User: The target is a KilA-N DNA-binding domain-containing protein, and the binder is a 63-residue minibinder.
Target sequence: MNNLMIKGLITVEGMTFHDIEGGFGESKKAMLAKEIAEIHRREVKKVNELINNNRKRFKDNVDIIDLKTGLSKRLVLEMGLTNAQYGNANNIYLLSERGYSKLLKILEDDLAWEQYEKLVDGYFNMRSEIPKMSKELQAIFMIDGKQQKLENEVKDLKDNMPLFNIDCEELQKAVKKKAVKCLGGYNRKAYYDKSLRARVFGDIQREIKRQFEVNSYKAIKRSQLEIAKEIVDKYEVPFVLKDEITLVNNQIAM
Starting binder sequence: MSRSSRDARRELIMRVVFEFPDEPEEVRSVRLLRGRALELAFAAASYLRQRGAARYEIDVRPA

Predicted starting complex, target first:
Amino acid sequence: MNNLMIKGLITVEGMTFHDIEGGFGESKKAMLAKEIAEIHRREVKKVNELINNNRKRFKDNVDIIDLKTGLSKRLVLEMGLTNAQYGNANNIYLLSERGYSKLLKILEDDLAWEQYEKLVDGYFNMRSEIPKMSKELQAIFMIDGKQQKLENEVKDLKDNMPLFNIDCEELQKAVKKKAVKCLGGYNRKAYYDKSLRARVFGDIQREIKRQFEVNSYKAIKRSQLEIAKEIVDKYEVPFVLKDEITLVNNQIAM
Amino acid sequence: MSRSSRDARRELIMRVVFEFPDEPEEVRSVRLLRGRALELAFAAASYLRQRGAARYEIDVRPA
């Protein structure tokens, strides 16, 4: 509850909605049951009744928050409710997107069916690339093909630039440091086994090349350098190689 | 064409006021079909939040 923020105001043909973020986690949208009732041309009392009759289906702090409890009066007034409305209400429900989808199923009106279909479409499109922006949105935000293309080209150039020599050295140092750790350190026999040492170095480099689909880890792009370092840091020696390192390091001189 | 279908085809104007951090406030307008008013208003709001707008106001009404 303690991070509720009013991000914007949306008015459609006299119906007003507050765009609220927080309460259900970082960057999660929320909407007042009062505003949902107005969208669906229902009384707030009736919508609250439907919620209360199905209350077990709504998970607290995931689907729904009751702003009538706790220290949220100031936030409720900021959302446009009066002191009288706050005082007279038994419940002031705030719904997450997940809570709204459950309410849509309960409402079963023509508008609820349209919104339910949009939620289903959103689910199946989650694996899609960024959807095309509508003509209206392109016009509003003054996004034309020329400007969009130029901005994309600049971003592509910055993201696809190869590593500078100093960045390559930094990555090489990370690989060396990790290989030494995998071998047990400078004081262990595996580090001085030239064949085993080379195989560990090679395996780390091969893991980087596999992750980025490149022939040389020096072909990694600037935008990928930090990710490459993270891959190196999280590298784990394959089981067979780990056993061989352990065997070499545990040898006893006869 | 049904009465509901003709109402959905009426044109409205969406006026968007928005401000990005360290940039001046901007005001834009576009015509849209009434049947798409809620969808487009919320899509505009979603775009503005995705792009990091500091504040915005969207108003859809008849011309």
Where do they meet?

Expert: The binder's strand 3 (Tyr56 to Val60) pairs with the target strand around Leu9 and Thr11. Its helix 2 (Leu38 to Arg51) lies over target Ile10 and Phe17 at one end and Phe141 at the other, while strands 1 and 2 cover target Ile140. The structures and the binding verdicts are all computed from models, not measured, so whether any design really binds is unknown.

User: Take glutamine in place of Ala43 and valine in place of Glu57. Ala43, on helix 2, lightly touches target Leu137; Glu57, on strand 3, lies against target Leu9.

Expert: Predicted binding is improved, and this variant becomes the running best. Gln43 makes light contact with target Ser134 and Leu137, and Val57 rests lightly on target Leu9. Perhaps an oily side chain simply suits Leu9 better than a charged one, though the two edits are not separated.

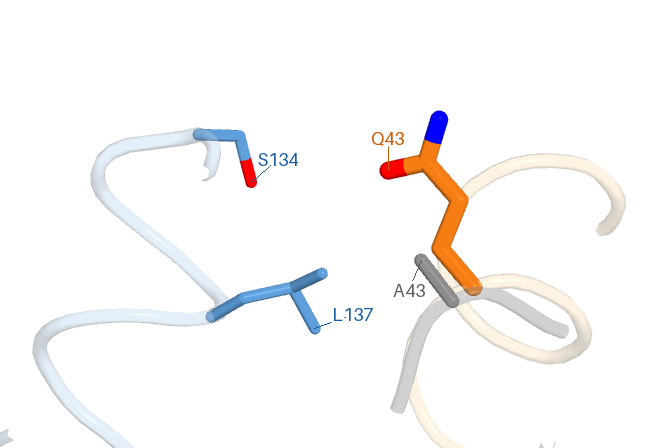
Glutamine in place of Ala43, near target Ser134 and Leu137 (old side chain gray, new one orange, target residues blue). Throughout, dashed lines are the polar contacts of just the one model drawn; the discussion ignores those that don't recur across predictions.

User: Next come arginine in place of Met14, methionine in place of Ser29, methionine in place of Leu32 and alanine in place of Arg51. Met14 packs against target Ile140, which Ser29 only grazes; Leu32 grazes target Glu136, and Arg51 grazes target Gln147.

Expert: Predicted affinity decreases sharply, so the running best stays. The model finds no dependable placement for this variant, leaving no new contacts to read. Putting a charge where Met14 met oily Ile140 may contribute, but four edits came together.

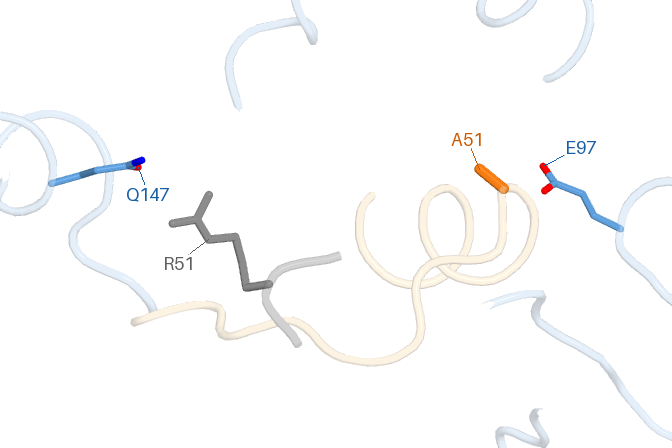
Alanine in place of Arg51, laid onto the earlier design's pose, near target Glu97 and Gln147.

User: What about isoleucine in place of Leu32, tryptophan in place of Leu38 and glutamine in place of Ser46? Leu32 grazes target Glu136, Leu38 packs on target Val12 and Phe17, and Ser46 hydrogen-bonds to target Lys29.

Expert: Predicted binding is essentially unchanged, and the running best is kept. Trp38 spreads over target Val12, Met15, Phe17 and Leu119. Gln46 packs on target Met126 and Pro131 and hydrogen-bonds to the backbone of Glu129, while Ile32 packs on Glu136. These gains may be offset by losses nearby: Ala45, for one, no longer packs on target Ile10.

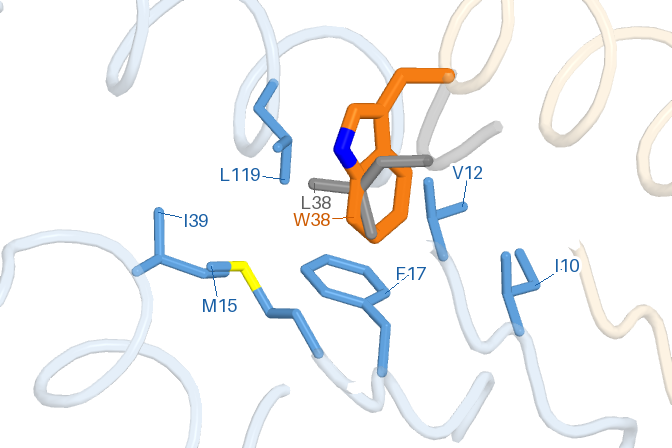
Tryptophan in place of Leu38, near target Val12, Met15, Phe17 and Leu119.

User: Now tryptophan in place of Leu38 again, this time with serine in place of Arg49. Arg49 packs on target Lys7, Asp19 and Glu21, and forms salt bridges with the two acids.

Expert: This variant is expected to bind about as well as the running best, which stays in place. Trp38 makes the same broad contacts as before, whereas Ser49 only brushes target Glu21 and Lys29. The tryptophan's extra surface may make up for the lost salt bridges.

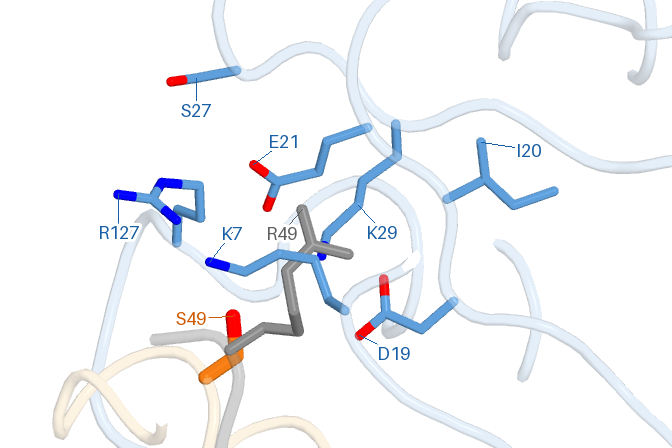
Serine in place of Arg49, near target Lys7, Asp19, Glu21 and Lys29.

User: Consider isoleucine in place of Val30 and methionine in place of Ala45. Val30, on strand 2, packs on target Glu136 and Ile140; Ala45, on helix 2, packs on target Ile10.

Expert: The variant is expected to be a weaker binder and is not carried forward. Ile30 keeps both of its contacts, and Met45 reaches target Asp19 as well as Ile10. Nearby, Tyr56 loses a backbone hydrogen bond with target Lys7. The longer methionine may crowd its surroundings, though the edits were not tested apart.

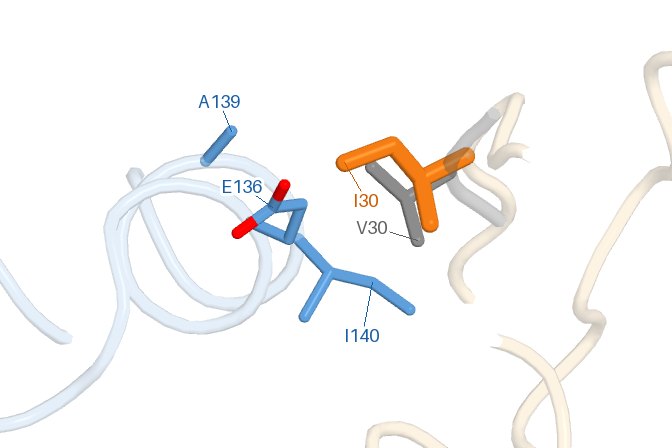
Isoleucine in place of Val30, near target Glu136, Ala139 and Ile140.

User: Then asparagine in place of Glu39, tyrosine in place of Arg55, lysine in place of Tyr56 and glutamate in place of Val60. Glu39 and Arg55 lightly touch target Lys118 and Lys7. Tyr56 packs on target Lys7, Gly8, Ile10 and Asp19, hydrogen-bonds to Asp19, and pairs through its backbone with Lys7 and Leu9. Val60 packs on target Val12 and pairs with Thr11 and Glu13.

Expert: The modelled interface deteriorates badly, with no reliable placement for the binder, and the running best stands. Glu60 would bring a negative charge close to target Glu13, which may be one cause among several; the group cannot be untangled.

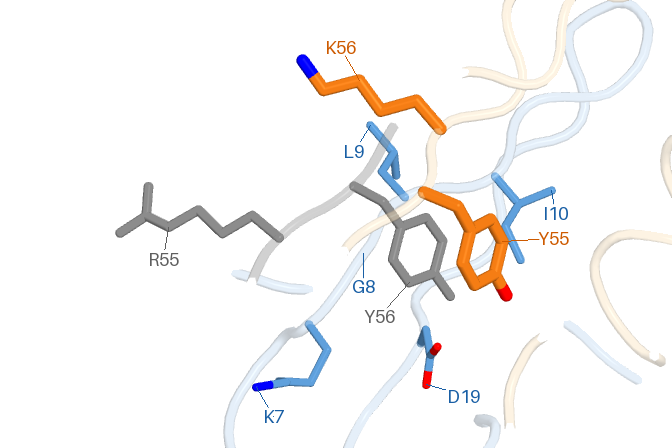
Lysine in place of Tyr56 and tyrosine in place of Arg55, laid onto the earlier design's pose, near target Lys7, Leu9, Ile10 and Asp19.

User: Try glutamine in place of Arg34, glutamine in place of Ser46 and valine in place of Gln50. Arg34 packs on target Glu13 and forms a salt bridge with it, Ser46 hydrogen-bonds to target Lys29, and Gln50 has no steady target contact.

Expert: These edits are expected to enhance affinity, and the variant is the new running best. Gln34 hydrogen-bonds to target Glu13 in place of the salt bridge. Gln46 packs on target Met126, Arg127 and Pro131 and hydrogen-bonds to the backbone of Glu129; Val50 packs on Ser128, Glu129 and Ile130. The binder's pose also shifts. The new contacts with the target's 126–131 loop plausibly help, without showing which edit matters most.

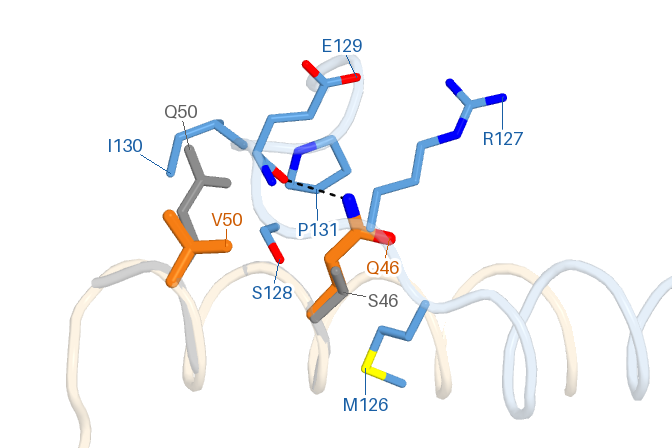
Glutamine in place of Ser46 and valine in place of Gln50, near target Met126, Glu129, Ile130 and Pro131.

User: From there, arginine in place of Gln34, tryptophan in place of Leu38, leucine in place of Phe42 and serine in place of Arg49. Gln34 hydrogen-bonds to target Glu13; Leu38 packs on target Val12, Phe17 and Lys118. Phe42 covers target Ile10, Phe17, Lys118, Leu119, Gly122 and Tyr123, and Arg49 forms salt bridges with target Asp19 and Glu21.

Expert: Predicted affinity increases by a wide margin, and this variant takes over as the running best. Arg34 restores the salt bridge with target Glu13. Trp38 now covers Val12, Met15, Phe17, Gln115, Lys118 and Leu119, while Leu42 keeps only Gly122 and Tyr123, and Ser49 touches little. The smaller Leu42 may leave room for the broad tryptophan. Trp38 with Ser49 made no difference on the earlier design, so the gain seems to depend on the combination or the new pose.

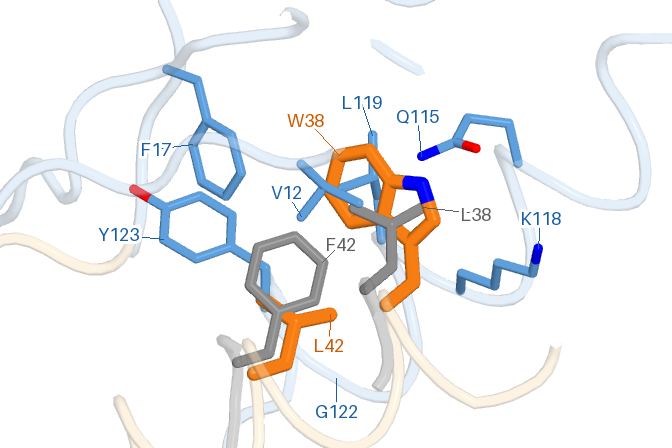
Tryptophan in place of Leu38 and leucine in place of Phe42, near target Phe17, Lys118, Leu119 and Tyr123.

User: Next, leucine in place of Gln46, aspartate in place of Ser49 and serine in place of Tyr56. Gln46 holds target Met126, Arg127, Pro131 and the backbone of Glu129; Ser49 touches little. Tyr56 packs on target Lys7, Gly8, Ile10 and Asp19, with a hydrogen bond to Asp19.

Expert: Predicted binding is greatly reduced, and the running best does not change. Leu46 keeps only target Met126, and Ser56 retains just the backbone pairing with Leu9. Asp49 gains a salt bridge with target Lys7 but sits near the like-charged Glu21. The likeliest reason is the loss of tyrosine's broad contacts, though the edits are not isolated.

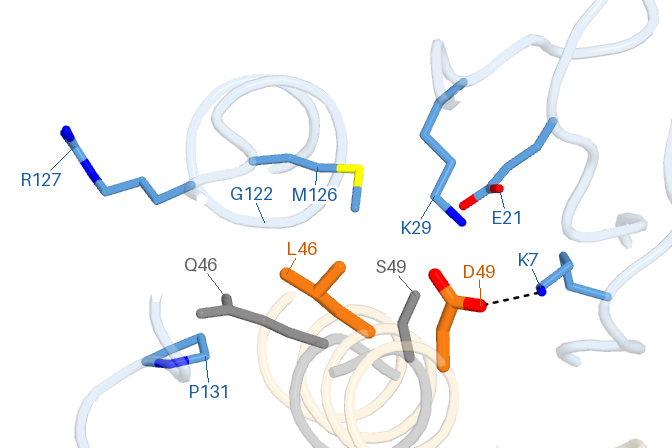
Leucine in place of Gln46 and aspartate in place of Ser49, near target Lys7, Glu21, Met126 and Pro131.

User: How about phenylalanine in place of Leu12 and alanine in place of Asp59? Leu12 packs on target Glu13, and Asp59 on target Thr11.

Expert: The variant is expected to be a much weaker binder, so it is dropped. Phe12 still packs on target Glu13, and Ala59 only grazes Thr11. Such small changes in contact do not explain so large a fall.

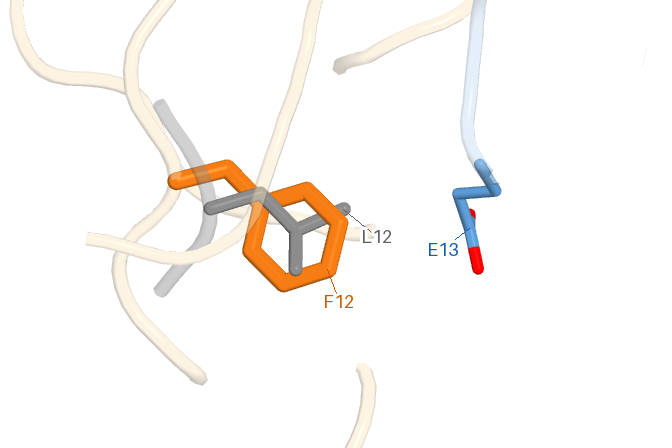
Phenylalanine in place of Leu12, near target Glu13.

User: Now leucine in place of Trp38, serine in place of Gln46, phenylalanine in place of Tyr47 and glutamate in place of Val57. Trp38 covers target Val12, Met15, Phe17, Gln115, Lys118 and Leu119. Gln46 holds the 126–131 loop, Tyr47 packs on target Ile130, Pro131, Met133 and Phe141, and Val57 packs on Leu9.

Expert: Predicted affinity drops steeply, and the running best remains. Leu38 keeps only target Phe17 and Lys118, Ser46 only Met126, and Phe47 only Met133 and Phe141, while Glu57 barely meets Leu9. Smaller side chains covering less of the target probably account for part of this, but no single edit can be blamed.

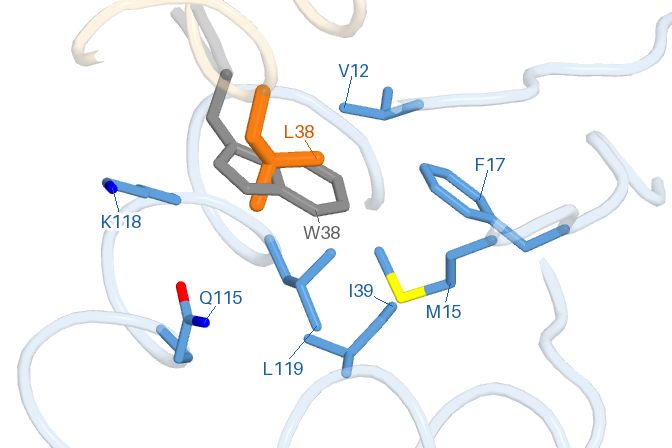
Leucine in place of Trp38, near target Val12, Met15, Phe17, Lys118 and Leu119.

User: Take lysine in place of Arg34 and serine in place of Leu48. Arg34 packs on target Glu13 and forms a salt bridge with it; Leu48 packs on target Phe141.

Expert: This pair is expected to reduce affinity, and it is not kept. Lys34 preserves the packing and the salt bridge, but Ser48 has no steady target contact. Losing an oily partner for Phe141 is the more visible change, and so the likelier cause.

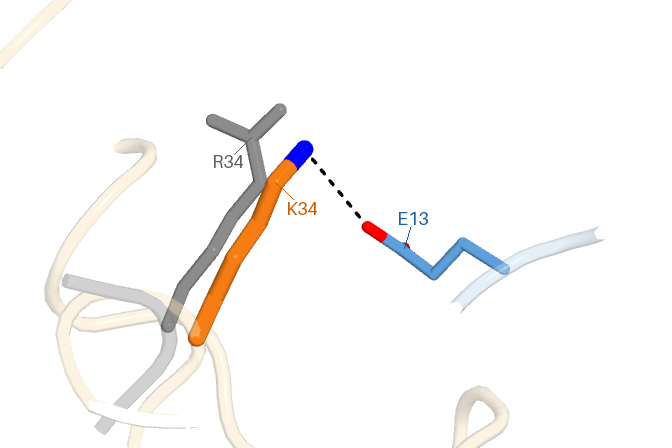
Lysine in place of Arg34, near target Glu13.

User: And tryptophan in place of Phe18 with leucine in place of Ala54? Phe18, on strand 1, packs on target Phe141; Ala54 grazes target Lys7.

Expert: Predicted binding is about the same, and the running best holds. Trp18 packs on target Ile140 as well as Phe141, and Leu54 still only grazes Lys7. Both residues at position 18 are aromatic, which may be why the swap is tolerated.

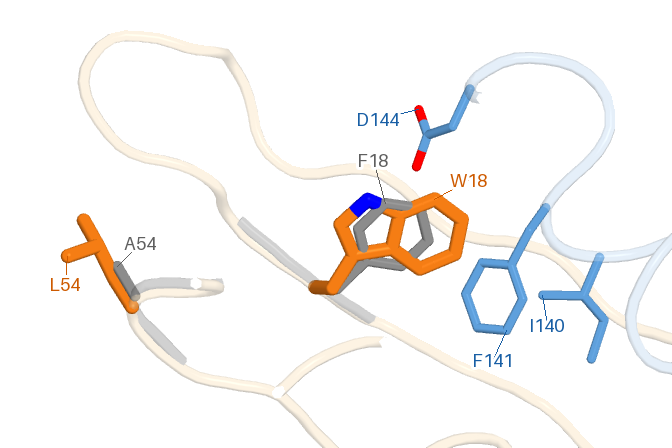
Tryptophan in place of Phe18 and leucine in place of Ala54, near target Ile140 and Phe141.

User: Then tyrosine in place of Arg31, phenylalanine in place of Trp38, isoleucine in place of Leu48 and tryptophan in place of Ser49. Arg31 grazes target Glu136, Trp38 has its broad contacts around target Phe17 and Leu119, Leu48 packs on target Phe141, and Ser49 touches little.

Expert: The modelled interface collapses, with no trustworthy placement, and the running best stays. Phenylalanine is smaller than tryptophan and may fill the site around Phe17 less well, but three other edits came with it.

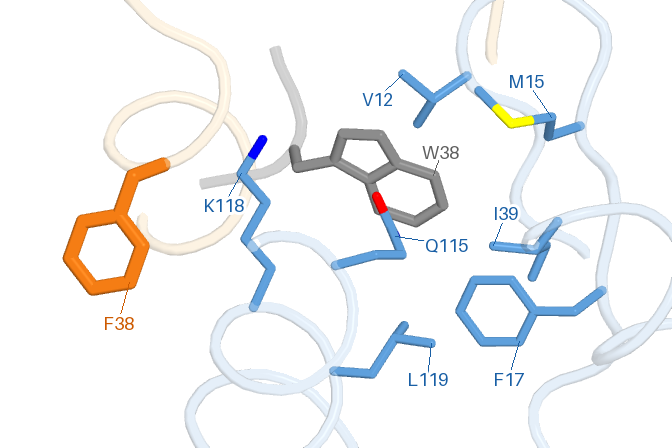
Phenylalanine in place of Trp38, laid onto the earlier design's pose, near target Val12, Phe17, Lys118 and Leu119.

User: What of methionine in place of Ala45 and asparagine in place of Arg51? Ala45 lightly touches target Ile10 and Met126; Arg51 packs on target Ile130.

Expert: Predicted affinity decreases, and the variant is set aside. Met45 packs on target Ile10, Asp19, Tyr123 and Met126, yet Asn51 barely meets Ile130. More contact at position 45 brings no overall gain, so crowding is again a possible reason.

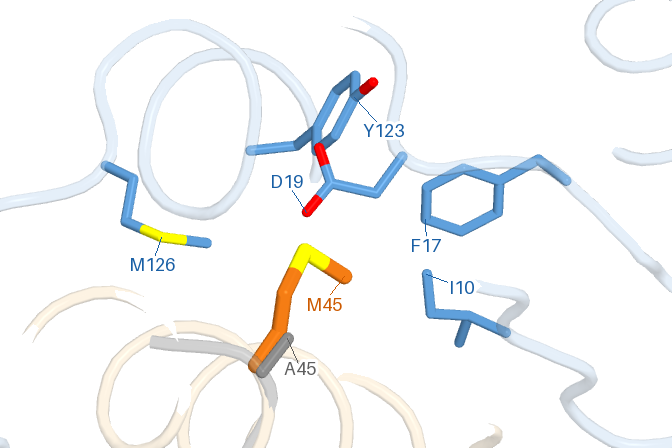
Methionine in place of Ala45, near target Ile10, Asp19, Tyr123 and Met126.

User: Which design is the overall best?

Expert: It is the variant that brought in Arg34, Trp38, Leu42 and Ser49 together, on top of the earlier Gln43, Gln46, Val50 and Val57. It is predicted to bind far more strongly than the starting design.
Final binder sequence: MSRSSRDARRELIMRVVFEFPDEPEEVRSVRLLRGRAWELALQAAQYLSVRGAARYVIDVRPA

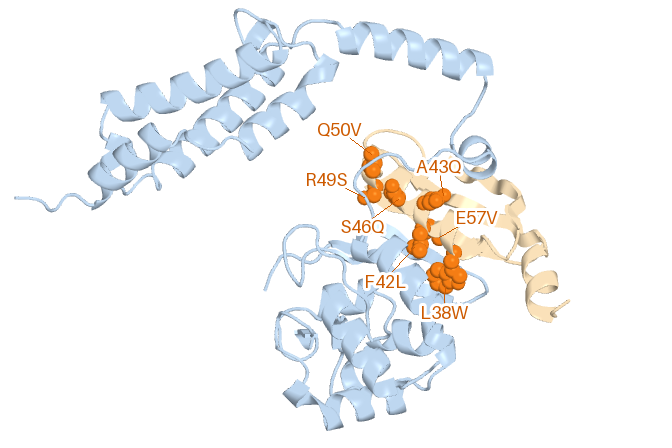
The whole final complex, target pale blue and binder pale orange, with the side chains that differ from the start as orange spheres.

User: So what does this target want from a binder?

Expert: The predictions favor a broad aromatic at position 38 over target Val12, Phe17 and Leu119. Tryptophan shows its value only alongside other edits, but both variants that replace it in the final design fall far. Tyr56 looks important against target Ile10 and Asp19, since lysine and serine each appear in much weaker variants. On the 126–131 loop, Gln46 and Val50 are favored together: a polar side chain that can reach the backbone, and an oily one beside it. Oily or aromatic residues at 18, 47 and 48 suit target Phe141, and valine at 57 suits Leu9.

Position 34 looks more flexible, as arginine, lysine and glutamine can all engage target Glu13. What the predictions advise against is methionine at 45, weaker in both pairings tried, and new charges or small polar residues where the binder meets oily target residues. Most of these edits were tested in groups, so each lesson is a lead rather than a proof.